# An antibody Fv against a Neisseria YafQ family toxin

The binder covers a largely hydrophobic surface where a helix lies beside a beta strand, with acidic residues at one end. The target is a Neisseria YafQ family toxin from a type II toxin-antitoxin system. All structures and outcomes here come from computation, with no experiment behind them.

Target: MLGNDWITVAGCLINGEPIPEKYKDHSLTGNYYGYRECHIRPNMLLTYGQDGDEICLLRLGISDKV

Starting design: VH: QVQLQESGPGLVKPSETLSLTCTVSGGSSSISQYMWGWIRQPPGKGLEWIGSILADGSAYYNPSLKSRVTISVDTSKNQFSLKMNSMTAADTAVYYCARDTFVLIRRPRPTLSISFDYWGQGTLVTVSS VL: QSALTQPPSVSGAPGQRVAISCTGSSADIGAGSSVHWYQQLPRTAPKLLIYGNSRRSSGVPDRFSGSQSGTSASLVITGLQPEDEADYFCQSSDISTFRSVFGTGTKVTVL

Backbone model:
């Protein structure tokens, strides 16, 4: 289901390493100001934020809107 | 504070389908964040995870129940629901809905936490003829 | 399949220390996963006490502590109080499938 891309991104976040550019990690604005988002796959998004040494995953899922 | 409340029938006949709904309210009450789960507890026994769902409709199920369980979400009503087919006396339990909190933790060592930080009060479902 | 193993009961006098074990397979407790603990008072929903092996949830006294080693985890209650009499459940979850597994539960009795 989530596969190697999820493990790669989660590993980078756990270890504090840069997320590879292919996942298009970027800051969010508006209602999600202060959070970041990356594309684990073209239609699968991860929205996350940092609170101290914890990284909260607010959203992980496949977009229905294509 | 986030609040969850289960609703649905307390009595189900054998072989029929259980249908429960969880309404999420309070706090920053958007169901579009987090995962949302169903857990059950037979009287006097332990907790059993049934399944969890993301707001995009992606659902994950306990393999032992997967063949007869469907979880769904309605973001416009801030609700998620459980259907469980082919109910038997062994399915008599208190059914809880809960919020799954997803946290990656760096210290003392890197780990993943998927835990249930807010729970509904539970609803007893009895399967009896 | 599919419960983590806990002792059915433990007891202690007020002020004493009790420990609750939680044991699973390497698939249930191990690399990349963590153990969480819940307190369930009579006729109430479970309440999260410990997450991520050792992190206390908000409002939880520091006399509750958690740890994990190998395929085992432990919840320790020091300075045991009458209000700690409850059922305690451990839980683990799998990073790749999002499966959650609960323990069999432990009743703590305060003598």
């Amino acid at each position: 289901m989530l596969g190697n891309d999820w493990i790669t991104v989660a590993g980078c976040l756990i270890n504090g390493e840069p997320i590879p550019e292919k996942y298009k990690d970027h800051s969010l604005t508006g209602n999600y100001y202060g959070y970041r988002e990356c594309h684990i796959r073209p239609n699968m998004l991860l929205t996350y934020g940092q609170d101290g040494d914890e990284i909260c995953l607010l959203r992980l899922g496949i977009s229905d809107k294509v | 504070q986030v609040q969850l409340q289960e609703s649905g029938p307390g009595l189900v006949k054998p072989s029929e389908t259980l249908s429960l709904t969880c309404t999420v309210s309070g706090g920053s009450s958007s169901i579009s964040q987090y995962m949302w789960g169903w857990i059950r507890q037979p009287p006097g026994k332990g907790l059993e995870w049934i399944g969890s769902i993301l707001a995009d409709g992606s659902a994950y199920y306990n393999p032992s129940l997967k063949s007869r369980v469907t979880i769904s979400v309605d973001t416009s009503k801030n609700q998620f629901s459980l259907k469980m087919n082919s109910m038997t006396a062994a399915d008599t339990a208190v059914y809880y809905c809960a919020r799954d909190t997803f946290v990656l933790i760096r210290r003392p060592r890197p780990t993943l936490s998927i835990s249930f930080d807010y729970w509904g009060q539970g609803t007893l479902v009895t399967v009896s003829s | 399949q599919s419960a983590l193993t806990q002792p059915p009961s433990v007891s202690g006098a007020p002020g004493q220390r009790v420990a609750i074990s939680c044991t699973g397979s390497s698939a249930d407790i191990g690399a990349g996963s963590s153990v969480h603990w819940y307190q369930q008072l009579p006729r109430t929903a479970p309440k999260l006490l410990i997450y991520g092996n050792s992190r206390r949830s908000s409002g939880v006294p520091d006399r509750f502590s958690g740890s994990q080693s190998g395929t085992s985890a432990s919840l320790v209650i020091t300075g045991l109080q009458p209000e700690d009499e409850a059922d305690y459940f451990c839980q683990s979850s799998d990073i790749s499938t999002f499966r959650s597994v609960f323990g069999t539960g432990t009743k703590v009795t305060v003598l």

Binder residues are marked HC (heavy chain) or LC (light chain), and unmarked residues are the target's. Numbering is sequential along each chain. Each variant is compared with the template, the best design up to that point.

## The target's N-terminus and acidic turn

HC Y60F scores level with the starting template and is not kept. This CDR-H2 tyrosine only grazes M1, and phenylalanine finds no steady partner, so the hydroxyl seems to contribute little in this pose.

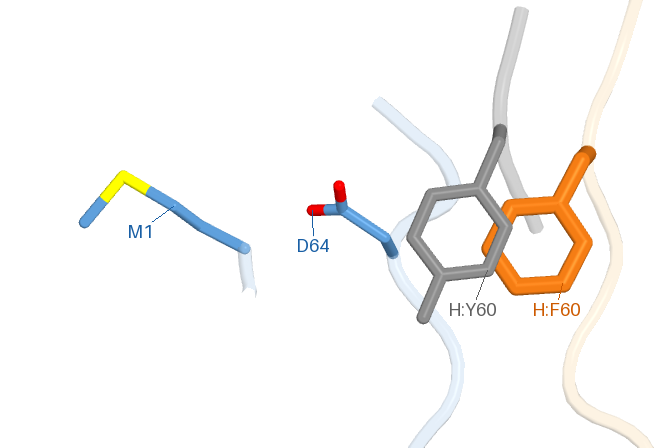
HC Y60F near M1 and D64, with the old side chain gray, the new one orange and target residues blue. Dashes in these pictures mark polar contacts in a single prediction; some don't hold up in repeat predictions, and the text doesn't count them.

With HC T111K/LC F98L, predicted binding is essentially unchanged, and the template stays. HC T111 in CDR-H3 only brushes I14, and lysine makes no lasting contact. In CDR-L3, the smaller leucine gives up most of the phenylalanine's packing on L2 and W6, at no evident cost to the pair.

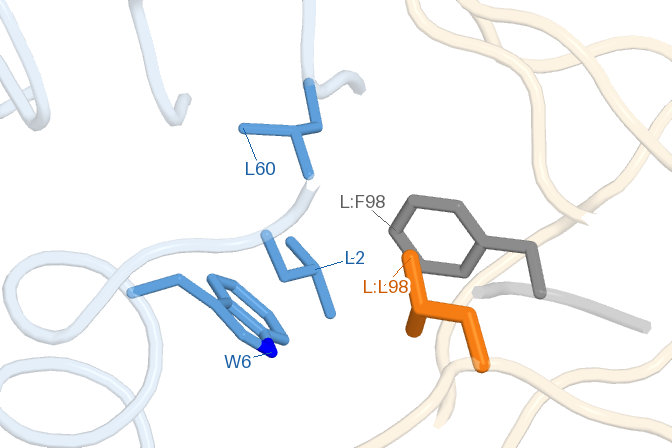
LC F98L with L2, W6 and L60.

HC R107K comes out ahead in the prediction and becomes the template. The CDR-H3 arginine packs against D53, whereas lysine keeps the charge but only skims E54. HC R106 loses its backbone pairing with D53, and LC S96 gains packing on I7. The benefit may come from the loop settling differently, since lysine itself touches so little.

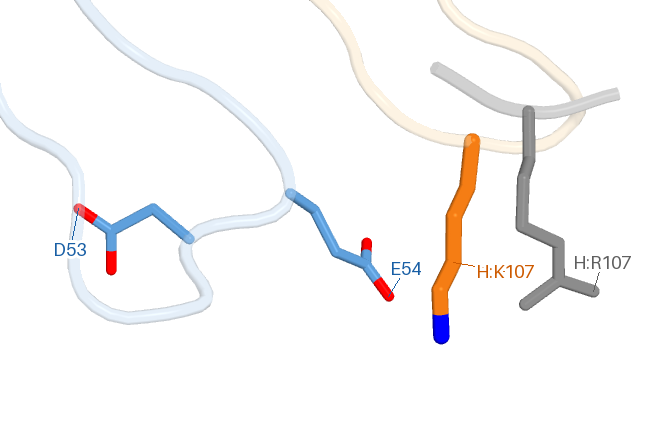
HC R107K beside D53 and E54.

## The strand and its flanks

HC Q33S is computed to be unfavorable. The CDR-H1 glutamine lies loosely along R59, L60, G61 and D64. Serine packs on R59, but neighboring HC S32 loses its backbone hydrogen bond to I62, which may outweigh the contacts gained.

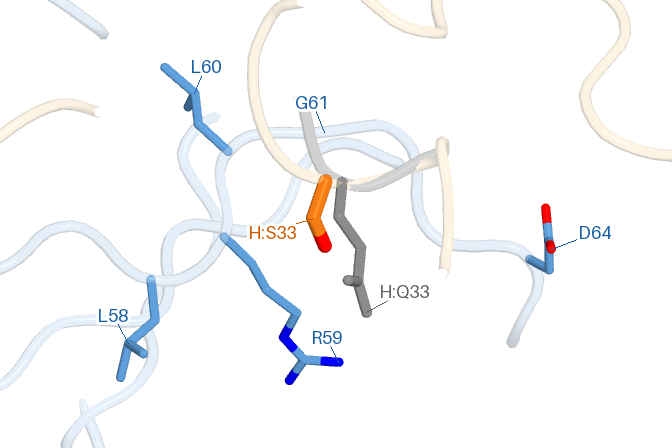
HC Q33S with L58, R59, L60, G61 and D64.

HC R106G/LC F98H scores far below the template. In the template, HC R106 hydrogen-bonds to the L13 backbone and pairs with the E54 backbone, while LC F98 packs on L2 and W6. The variant cannot be placed reliably on the target. Glycine may loosen CDR-H3, and histidine may be too polar for its patch, but their effects cannot be separated.

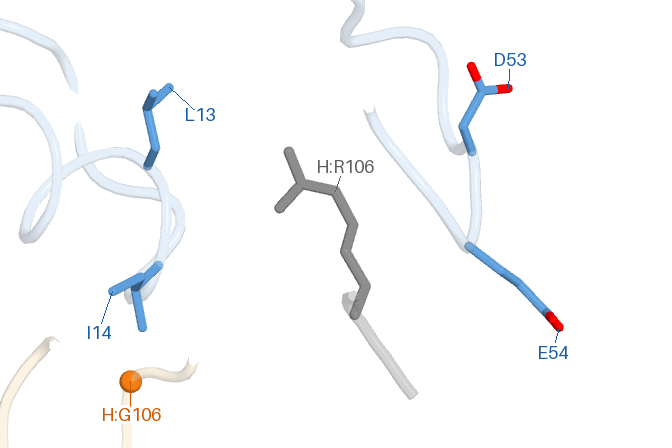
HC R106G laid onto the earlier design's pose, near L13, I14, D53 and E54.

Predicted binding is weaker for HC Y60F/LC R55K. In this template, HC Y60 hydrogen-bonds to the L2 backbone, which phenylalanine cannot do. LC R55 in CDR-L2 forms a salt bridge with E54, which the shorter lysine hardly reaches. Either loss could matter, and the earlier tie for HC Y60F came in a pose lacking that hydrogen bond.

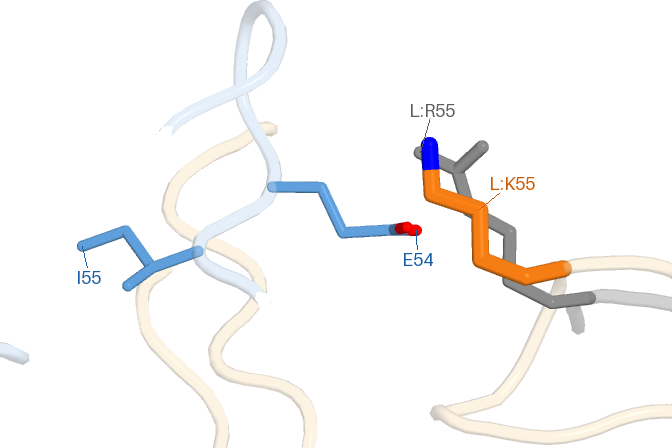
LC R55K beside E54 and I55.

HC F102E/V103T comes out far behind in the prediction. In CDR-H3, HC F102 packs among W6, L58 and L60 and pairs with the L58 backbone, while HC V103 rests on I55. No trustworthy pose emerges for the variant. Burying a carboxylate among hydrophobic side chains is a likely problem, though the more polar threonine may contribute.

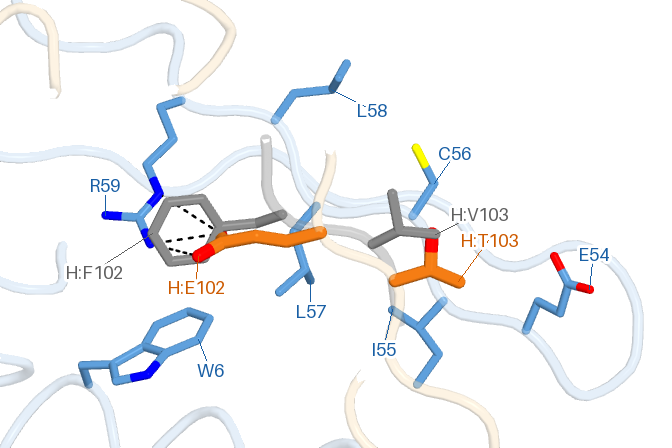
HC F102E/V103T with W6 and the stretch from E54 to R59.

## CDR-H3 against the helix

HC L104K/R106L scores below the template. HC L104 packs on L13 and I14. Lysine keeps the backbone pairing with C56 and hydrogen-bonds to the L13 backbone, but loses I14. Leucine at HC 106 retains the E54 contacts without arginine's bond to L13. The LC R55 salt bridge also disappears. A charge may suit this hydrophobic site poorly, though neither change is tested alone.

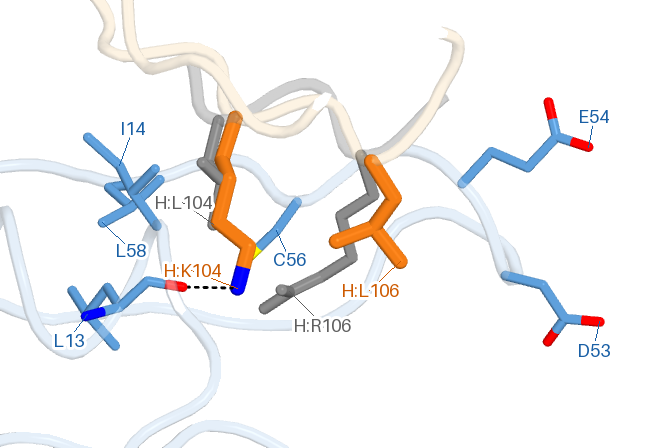
HC L104K/R106L with L13, I14, D53, E54, C56 and L58.

HC L104A/P110I is computed to be strongly unfavorable. Both original residues pack on I14, with the leucine also covering L13, and the variant's position on the target is too uncertain to assign contacts. Alanine could leave a cavity, and losing proline could relax the loop's shape.

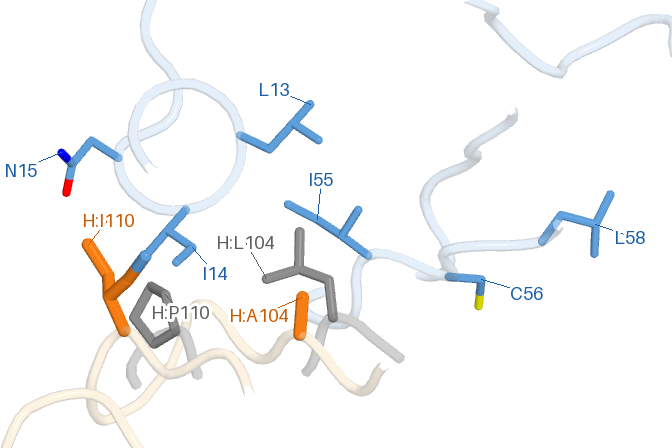
HC L104A/P110I with L13, I14, N15, I55, C56 and L58.

HC L112T comes out about even in the prediction and is not retained. Leucine packs on W6, while threonine just brushes I14. CDR-H1 gains contacts with L58 as it loses those with I62 and D64, so the effects may offset each other.

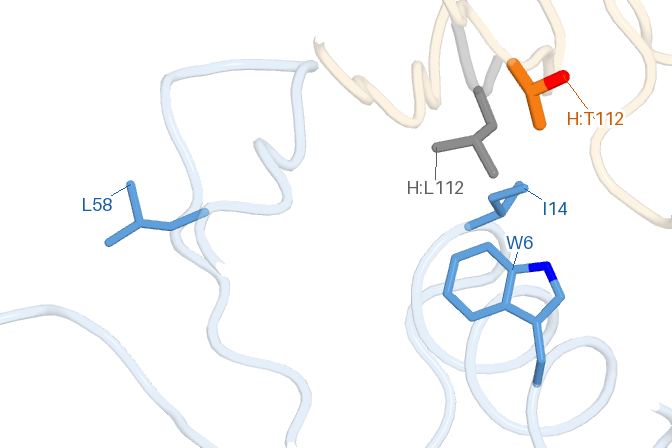
HC L112T with W6, I14 and L58.

HC T101I/L112I scores above the template and replaces it. HC 101 goes from no steady contact to lightly touching L58 and R59. At HC 112, isoleucine trades leucine's W6 contact for packing on A10 and I14, plausibly a better fit to the helix. LC Y51 gains a hydrogen bond to D51, while the LC R55 salt bridge to E54 is lost. The credit belongs to the pair.

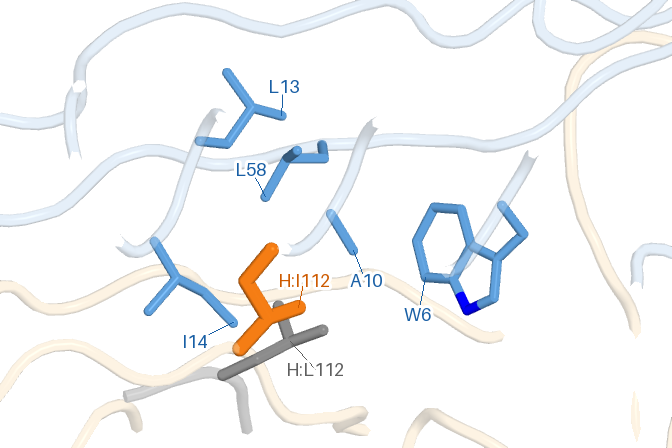
HC L112I with W6, A10, L13, I14 and L58.

## Around the hydrophobic center

For HC I105V/LC F98M, predicted binding is stronger, and both changes enter the template. Valine preserves the CDR-H3 packing on I55 with one carbon fewer. Flexible methionine keeps phenylalanine's contacts with L2 and W6 but gives up L60. LC Y51 adds packing on D51, though the contacts do not clearly explain the gain.

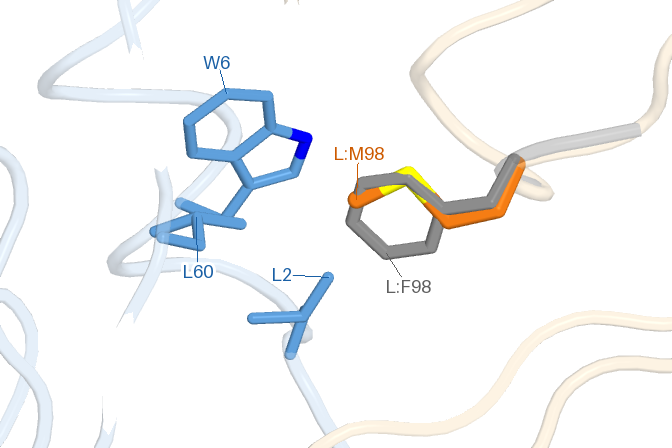
LC F98M with L2, W6 and L60.

HC R106Y is computed to be neutral, so arginine stays. Arginine hydrogen-bonds to the backbone of L13 and I14. Tyrosine instead hydrogen-bonds to Q50, packs on Q50, E54 and I55, and pairs with the E54 backbone. One set of contacts apparently substitutes for the other, so a positive charge looks optional here.

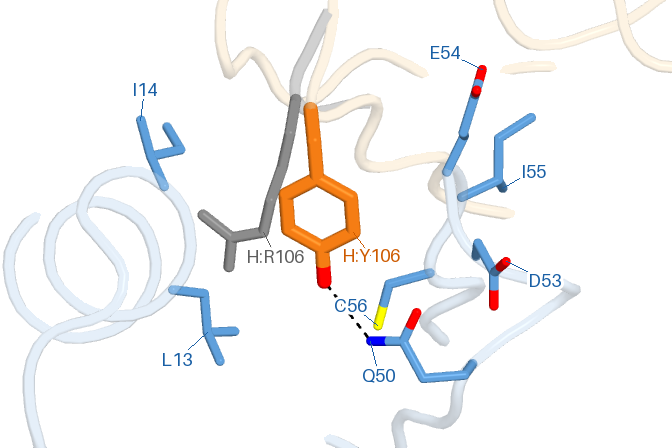
HC R106Y with L13, I14, Q50 and D53 through C56.

HC Y60V comes out behind in the prediction. Tyrosine now both packs on L2 and hydrogen-bonds to its backbone, whereas valine merely grazes M1. HC L104 also loses packing on L13 and C56. This single change suggests that tyrosine's reach matters once the pose brings L2 within range.

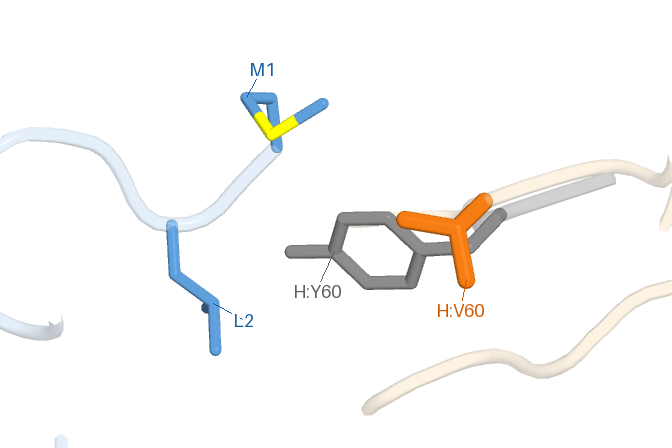
HC Y60V beside M1 and L2.

Predicted binding is weaker with HC Y34V/LC I95Y. Valine in CDR-H1 still packs on R59 but cannot make tyrosine's hydrogen bond to it, and HC Q33 loses its R59 packing. In CDR-L3, tyrosine keeps isoleucine's W6 contacts and adds A10 and I14. The losses at R59 may dominate, or the larger ring may crowd the helix.

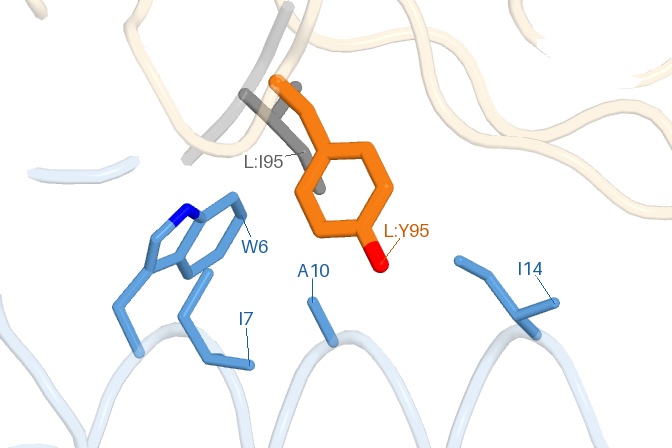
LC I95Y with W6, I7, A10 and I14.

## What the target wants from a binder

The best design carries HC T101I/I105V/R107K/L112I and LC F98M. It scores far above the starting design, and its interface is predicted with confidence.

Final design: VH: QVQLQESGPGLVKPSETLSLTCTVSGGSSSISQYMWGWIRQPPGKGLEWIGSILADGSAYYNPSLKSRVTISVDTSKNQFSLKMNSMTAADTAVYYCARDIFVLVRKPRPTISISFDYWGQGTLVTVSS VL: QSALTQPPSVSGAPGQRVAISCTGSSADIGAGSSVHWYQQLPRTAPKLLIYGNSRRSSGVPDRFSGSQSGTSASLVITGLQPEDEADYFCQSSDISTMRSVFGTGTKVTVL

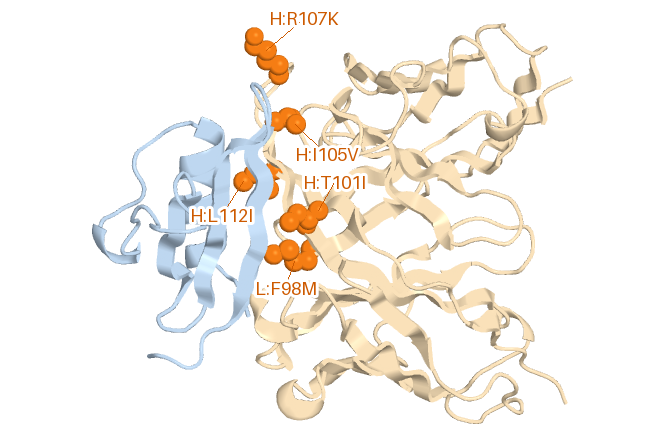
The final complex, with the target pale blue, the binder pale orange and side chains that differ from the start as orange spheres.

The predictions favor a CDR-H3 that pairs with the target's strand, through the backbones of HC F102 and HC L104 to L58 and C56, while covering the adjacent hydrophobic surface. That means an aromatic at HC 102 against W6, L58 and L60, and a leucine-sized group at HC 104 against L13 and I14. HC P110 and HC I112 extend the helix coverage, HC V105 covers I55, and nonpolar LC I95 and LC M98 sit against W6.

Around that center, the modelled interface favors side chains long enough to make polar contacts. HC Y60 reaches the L2 backbone, HC Y34 reaches R59, and LC Y51 and LC R55 engage D51. HC 106 accepts arginine or tyrosine, both large and able to hydrogen-bond, while lysine is preferred to arginine at HC 107.

The predictions argue against charge at HC 102 or HC 104, very small residues at HC 104 or HC 106, and shortening HC Q33, HC Y34, HC Y60 or LC R55. Only the warnings for HC Q33 and HC Y60 rest on single changes, and the others are inferred from pairs.